# Editing a minibinder against the copper homeostasis protein CutC homolog

The target is the copper homeostasis protein CutC homolog from Bacteroidota.

Target sequence: MVEVEICIDCTEEEAALANASAALEGGAHRIECCSHMDVGGLTVAPSILAQIKSLVGSKVEVLAMVRPHEGGFHYALPEKHLIIEQAEAAVDAGADGIVFGALSGASIDHLLVSHLMHLAETEGIQTTFHRAFDVLTDPDQAAQELSELGVDRILTAGASWESGDSAANSLHRLSHYIGTAHDIEWVIGGGVSPSNVNQILTSIPEGNISMHAYSSLLVEGRTNSKLVAQFVREVASY

Starting minibinder: MSRDRRRRERRIEQAYRRWLKRYQRRYDRLKEEFREAERDGDDSEERRELREAMAELGVFMLLFAERYLRAMEKMGRER

A model of the two together, with the target as the first chain:
């Protein structure tokens, strides 16, 4: 079964709760809570996260983005401390999982990722490495490292971050990832919509995957429950 | 009840030992790289980077210990 993950904008409290409610009403299995979607998603306020978790309960899994600023993914030590603090706060607020990404040189930031995995293991929460993965020039090595560390999911468009290409234009790379890294759940995002998700699914091999959407499910900047429901139906019909 | 608590305590302890062992292996690799840089005569930049990496590892080992203590304290507060 292919699960549906919906990213929602959680910058402002009232909108965040409406967006979470729309995802729940539409039948999403999981939500990724982010602030400041205009810069690709940053850490969500713990008070908003707690309210979202209270709203959806156990019906929808709640993942919290942990990304402290809009800049790159190579962090100085004080920023790594901030990331750890933000992850701790997300867990304390009731997150079912954390979404993070950090790089060191041309590789993942092994120490920071290891610490976040230790946190996740001791708290019993899920982990997703986000689209920092798409920055890497050797994604096969990175996927192997993340799998060895026990990371549950990788979020990818299947294309380099700089290219801006969508998942629908990156099917060969996505097929490669799914076919070679079986211990990871591949969360496929980047231009995914109700209108193209069936084509994407029929064009890639069977495997451990989820479909991720955000912008295609908005009406006037708000997550729309009917579009979420349409997306869920298209994924389920596969 | 006390059996379930002991099982969770063991799991938390095992997770801490596993992650600490990974860090020890990482430390050993960095130490070896530092020795190689000294032998090759590669001077200030590579050795400085390796020293910074080893210092950062020390900070993370302390953070791992703190995480373990928080997990044990949290379990002790649960009813």
């Amino acid at each position: 079964m292919v699960e549906v993950e919906i990213c929602i904008d959680c910058t402002e409290e009232e909108a965040a709760l409406a967006n979470a409610s729309a995802a729940l009403e539409g039948g999403a299995h999981r939500i990724e809570c982010c602030s400041h979607m205009d810069v690709g998603g940053l850490t969500v306020a713990p008070s908003i996260l707690a309210q979202i978790k209270s709203l959806v309960g156990s019906k929808v899994e709640v993942l919290a983005m942990v990304r402290p600023h809009e800049g790159g993914f190579h962090y100085a030590l004080p920023e790594k401390h901030l990331i750890i603090e933000q992850a701790e706060a997300a867990v304390d607020a009731g997150a079912d999982g954390i979404v993070f990404g950090a790089l060191s040189g041309a590789s993942i930031d092994h120490l920071l990722v290891s610490h976040l995995m230790h946190l996740a293991e001791t708290e019993g929460i899920q982990t997703t490495f986000h689209r920092a993965f798409d920055v890497l020039t050797d994604p096969d090595q990175a996927a192997q490292e993340l799998s060895e560390l026990g990371v549950d999911r990788i979020l990818t468009a299947g294309a380099s971050w700089e290219s801006g290409d969508s998942a629908a234009n990156s099917l060969h790379r996505l097929s490669h990832y799914i076919g070679t890294a079986h211990d990871i759940e591949w969360v496929i995002g980047g231009g995914v919509s109700p209108s193209n998700v069936n084509q994407i699914l029929t064009s890639i091999p069977e495997g451990n995957i989820s479909m991720h959407a955000y912008s295609s499910l908005l009406v006037e900047g708000r997550t729309n429950s009917k579009l979420v429901a349409q997306f869920v139906r298209e994924v389920a019909s596969y | 009840m006390s059996r379930d608590r002991r099982r969770r305590e063991r799991r938390i302890e095992q997770a801490y030992r596993r992650w600490l062992k990974r860090y020890q292996r990482r430390y050993d690799r960095l130490k070896e790289e530092f020795r190689e840089a000294e032998r090759d005569g590669d001077d200030s930049e590579e050795r400085r980077e390796l020293r910074e990496a080893m210092a950062e590892l020390g900070v993370f080992m302390l953070l791992f210990a703190e995480r373990y203590l928080r997990a044990m304290e949290k379990m002790g507060r649960e009813r």

All structures and outcomes described here are computed predictions, not measurements.

## Step 1: R67K

R67K comes out far behind the starting design in the prediction. Arg67, on the binder's second helix, forms salt bridges with the target's Glu88 and Glu123 and lies against His118 and Leu119. With lysine, the binder cannot be placed reliably. Since the charge is preserved, arginine's longer reach or flat end may be what matters. The starting design remains the template.

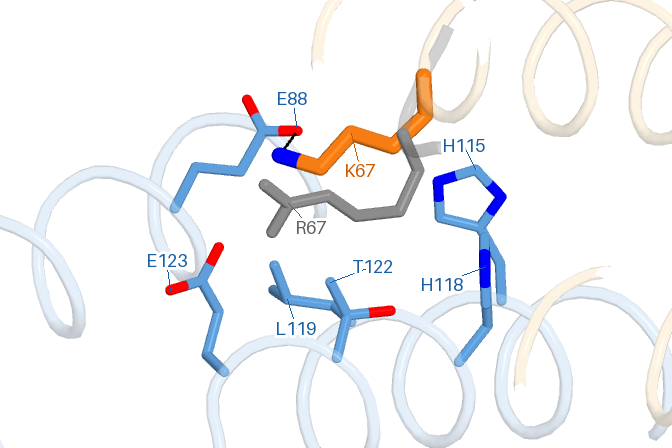
R67K near the target's Glu88, His118 and Glu123, with the old side chain gray, the new one orange and target residues blue. Only one of the repeated predictions is pictured each time, with dashes for its possible hydrogen bonds; the discussion ignores those that don't recur across predictions.

## Step 2: F60L/R70E

F60L/R70E is predicted to destabilize the complex severely and is dropped. On the second helix, Phe60 sits among the target's Lys80, Leu111, Leu112 and His115, while Arg70 pairs with its Glu88 and Asp92. The variant has no dependable binding geometry. Either the lost ring or a negative charge facing two acidic residues could be responsible.

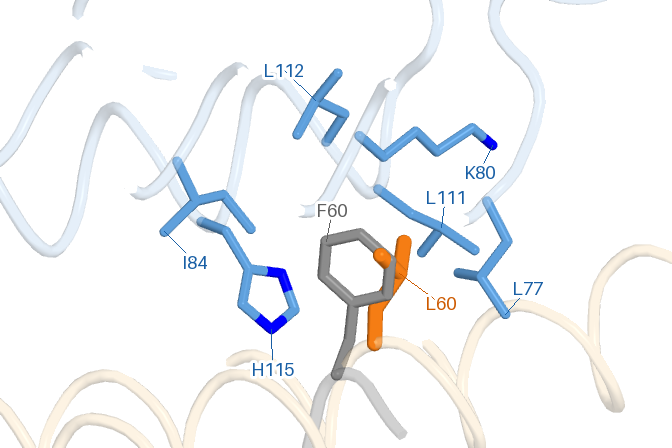
F60L among the target's Lys80, Leu111, Leu112 and His115.

## Step 3: Q14R/R67F

Q14R/R67F comes out ahead in the prediction and becomes the template. Binder position 14, on the first helix, makes no lasting contact with either side chain. Phe67 gives up arginine's salt bridges but rests against the target's Glu88, His118, Leu119 and Thr122. The binder's Lys74 also loses its pairing with Glu123. A broad, flat ring may cover this patch well enough to make up for the charges, though the two edits are not separated.

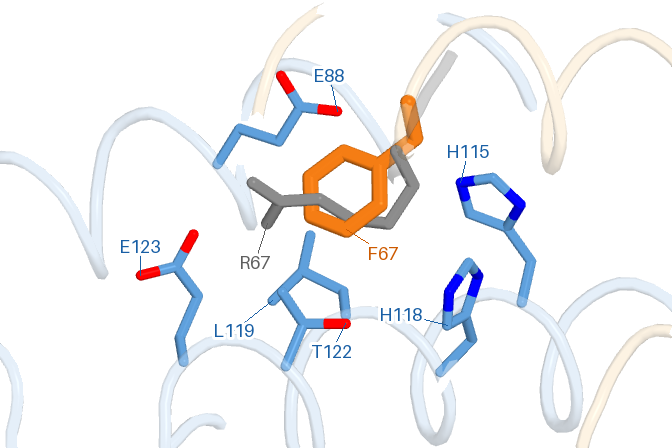
R67F beside the target's Glu88, His118, Leu119 and Thr122.

## Step 4: L63I/M75L

L63I/M75L is predicted to be beneficial, and both edits join the template. On the second helix, Leu63 only grazes the target's His81, Ile84 and His115, whereas isoleucine settles against all three. The binder's Phe67 also gains contact with His115, although Ala15 and Arg18 each lose a contact. Branching nearer the backbone plausibly improves the fit at 63. Position 75 stays off the interface, but an indirect contribution is possible.

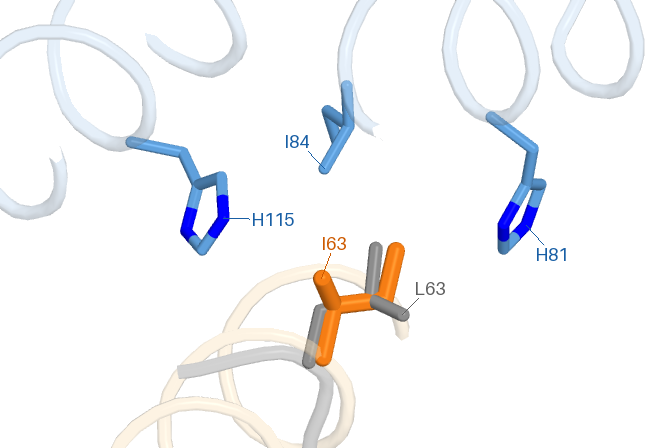
L63I facing the target's His81, Ile84 and His115.

## Step 5: V59I

V59I is predicted to be neutral, so the template keeps valine. Both side chains touch only the target's Leu77 from the binder's second helix, and the extra carbon finds no new partner.

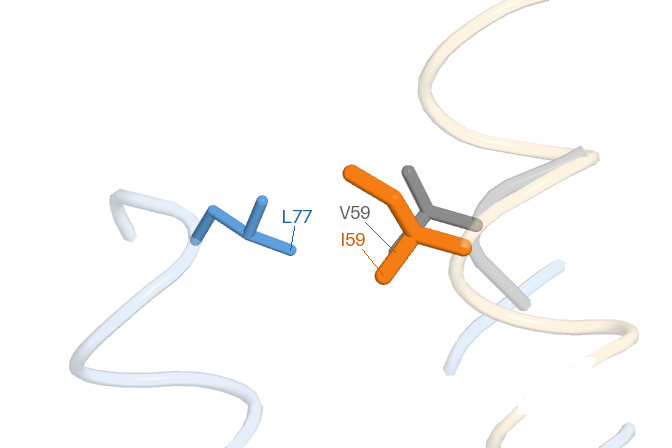
V59I next to the target's Leu77.

## Step 6: R22Y/A53K

R22Y/A53K is predicted to stabilize the complex and is carried forward. Arg22, on the binder's first helix, hydrogen-bonds to the backbone of the target's Glu148. Tyrosine instead lies against Ser114 and Leu149. The binder's Arg11 also gains contact with Thr122 and Gly124, and its Arg18 bonds to the Leu149 backbone. Position 53 has no lasting target partner before or after, so a snugger first helix is a likely, though unproven, explanation.

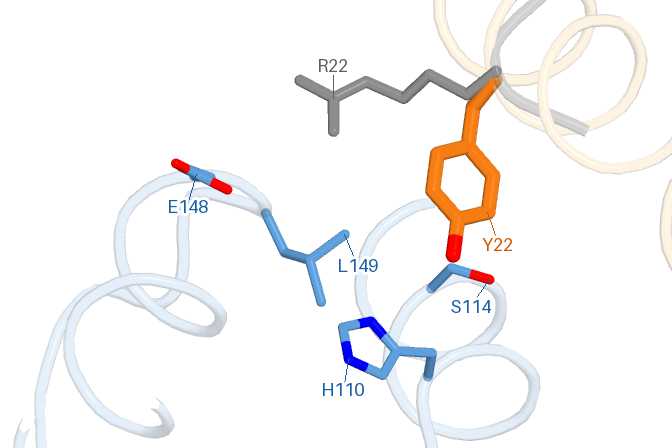
R22Y near the target's Ser114, Glu148 and Leu149.

## Step 7: A15S/F67L

With A15S/F67L, the design falls far behind in the prediction, and the template stands. Where the binder's Ala15 simply touches the target's Glu121, serine hydrogen-bonds to it and to His118. Leu67 keeps His118 and Leu119 but loses the ring's contacts with Glu88, His115 and Thr122. The new hydrogen bonds may not repay that lost coverage, or serine may carry a cost of its own.

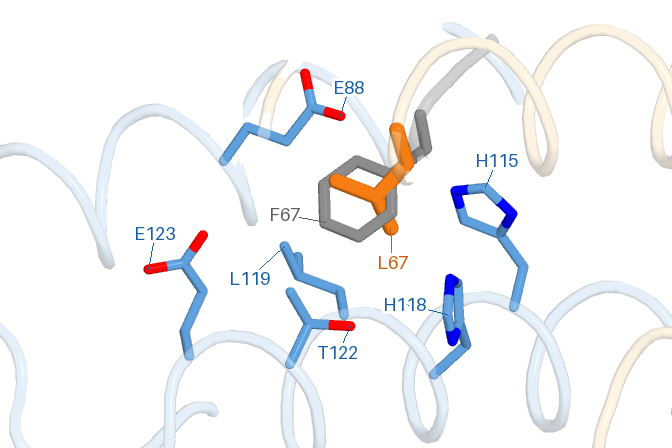
F67L beside the target's His115, His118, Leu119 and Thr122.

## Step 8: F60L

F60L alone is predicted to be strongly deleterious and is discarded. Without the ring that meets the target's Lys80, Leu111, Leu112 and His115, the binder's placement becomes uncertain. Leucine is also hydrophobic, so this site probably depends on phenylalanine's size and shape. This edit may have been enough to cause the result in step 2.

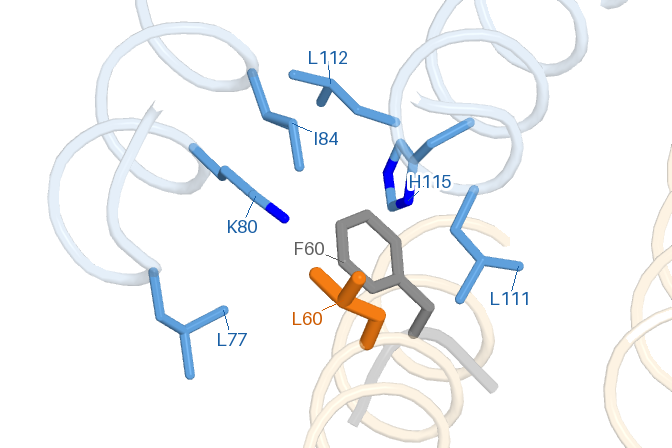
F60L with the target's Lys80, Ile84, Leu111, Leu112 and His115.

## Step 9: L57S/L62G

L57S/L62G comes out far behind in the prediction, leaving the template unchanged. Binder position 57 still touches the target's Leu111 as serine, and position 62 has no regular partner either way. Elsewhere one backbone hydrogen bond is gained and another lost, so the contacts explain little. Serine offers less nonpolar surface, and glycine may weaken the second helix.

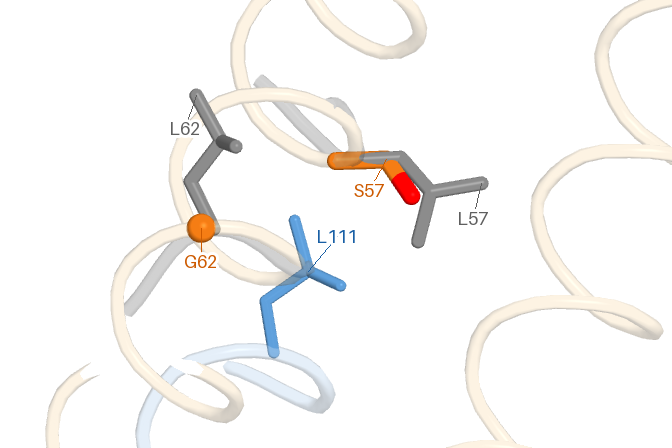
L57S/L62G, with the target's Leu111.

## Step 10: F60M/F67L

F60M/F67L is predicted to destabilize the complex greatly and is not kept. It removes two binder rings that flank the target's His115, and no trustworthy bound arrangement emerges. Flexible methionine and smaller leucine may be poor substitutes for flat rings, though their separate effects are unknown here.

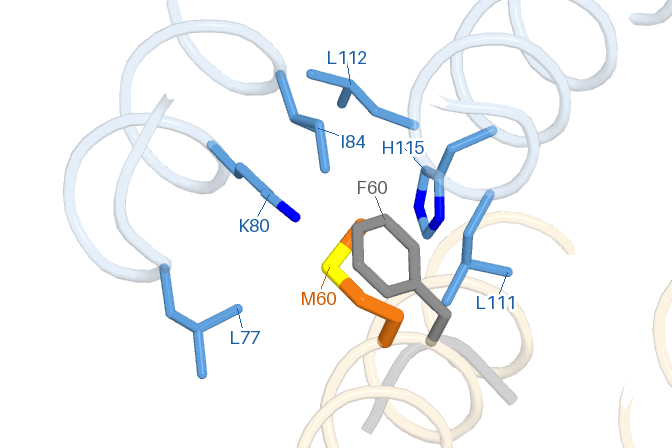
F60M among the target's Lys80, Leu111, Leu112 and His115.

## Step 11: R11Y/Y16H

R11Y/Y16H is predicted to be highly deleterious, so the template stays. The binder's Arg11 stretches across the target's Glu121, Thr122 and Gly124 and hydrogen-bonds to the Thr122 backbone. Tyrosine reaches only Glu121, bonding to its backbone. Binder position 16 merely brushes His118 with either ring, and Arg18 loses its bond to Leu149. Arginine may better suit this acidic helix end, but His16 could share the blame.

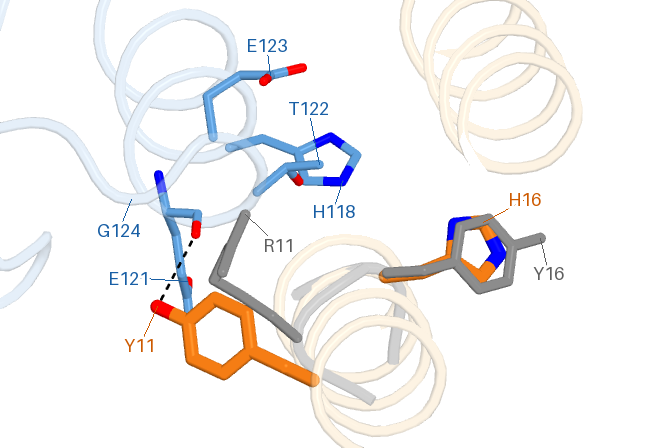
R11Y/Y16H near the target's His118, Glu121, Thr122 and Gly124.

## Step 12: A15I/R26T

A15I/R26T lands far behind in the prediction and is set aside. In the template, Ala15 sits against the target's Glu121, and Arg26 skims its His110 and Leu111. The variant's position on the target is unresolved. Isoleucine may crowd the space alanine occupies, and both new residues are less favorable in a helix.

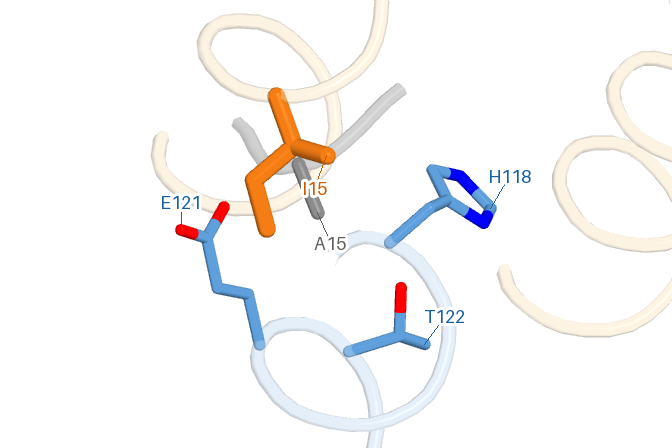
A15I by the target's His118, Glu121 and Thr122.

## Step 13: R11P/F64M

R11P/F64M is predicted to destabilize the complex sharply, and neither edit is retained. No reliable complex is modelled. Proline cannot make Arg11's hydrogen bond to the target's Thr122 and may distort the first helix, while methionine replaces the ring that rests on the target's His118. Either could matter.

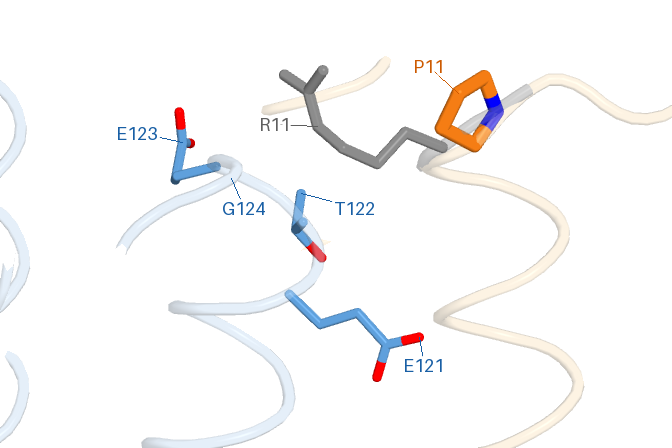
R11P, laid onto the earlier design's pose, near the target's Glu121, Thr122 and Gly124.

## Step 14: R26F

R26F is predicted to be beneficial and enters the template. Arg26, on the binder's first helix, only skims the target's His110 and Leu111, while phenylalanine makes firm contact with Leu111. The binder's Phe67 loses touch with Glu88. This single edit suggests that a nonpolar ring suits the target's leucine better than a charged chain does.

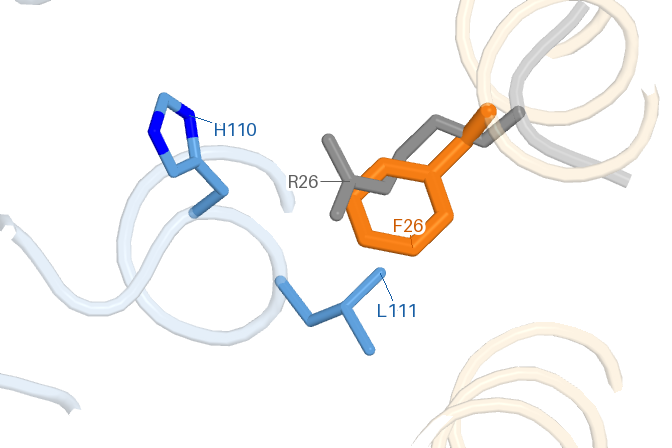
R26F beside the target's His110 and Leu111.

## Step 15: W19H/Y23L

W19H/Y23L comes out about level in the prediction and is not adopted. Like Trp19, the binder's His19 hydrogen-bonds to the target's Glu121 and touches Met117, His118 and Leu149, though it loses Ser114. Leu23 retains tyrosine's contact with Leu111. The smaller residues appear to preserve the main interactions, with gains and losses elsewhere roughly balancing.

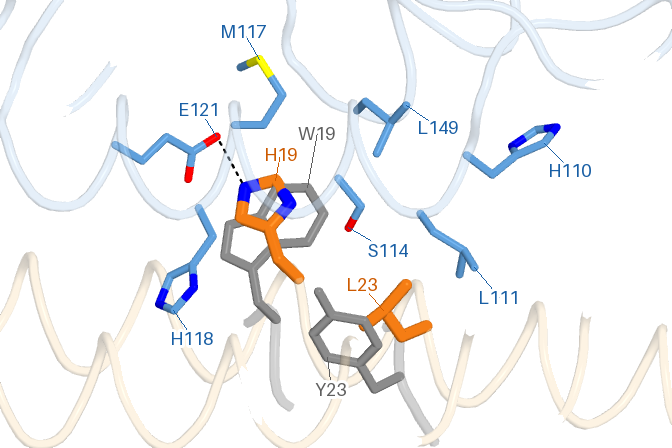
W19H/Y23L near the target's Leu111, Met117, His118, Glu121 and Leu149.

## What this target wants from a binder

The best design is the template from step 14, carrying Q14R/R22Y/R26F/A53K/L63I/R67F/M75L. It comes out far ahead of the start in the prediction, with a confidently modelled interface.

Final minibinder: MSRDRRRRERRIERAYRRWLKYYQRFYDRLKEEFREAERDGDDSEERRELREKMAELGVFMLIFAEFYLRAMEKLGRER

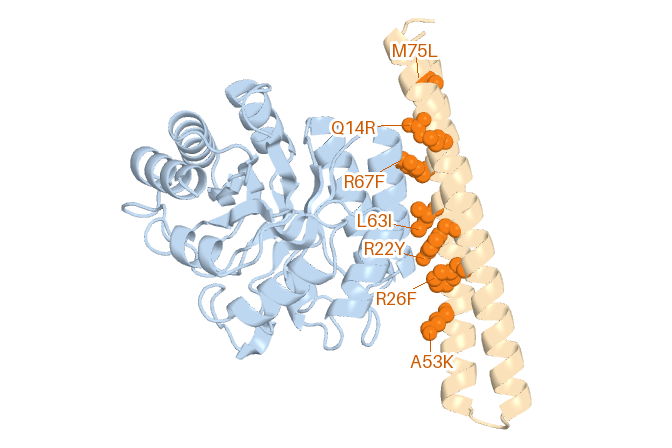
The final complex, with the target pale blue, the binder pale orange and side chains that differ from the start as orange spheres.

The predictions favor nonpolar and aromatic coverage of the target helix running from His110 to Glu123. On the binder's second helix, this means Phe60, Ile63 and Phe67 around the target's His115, with Phe64 against His118. On the first helix, Phe26 covers Leu111 and Tyr22 meets Ser114 and Leu149. The clearest evidence is for phenylalanine at 60 and 26, where single edits isolate the effect.

Charged binder residues line the edges: Arg11 and Arg18 by the target's Glu121, Glu56 with Lys80, Arg70 with Glu88, and Lys74 with Asp92. There is some latitude at 59, which accepts valine or isoleucine, and at 19 and 23, where histidine and leucine together can replace the larger rings.

The predictions disfavor leucine at binder position 60 and lysine at 67. Paired edits also suggest caution with leucine at 67, methionine at 60 or 64, serine at 57, a reversed charge at 70, replacing Arg11 or Ala15, and placing glycine or proline within a helix.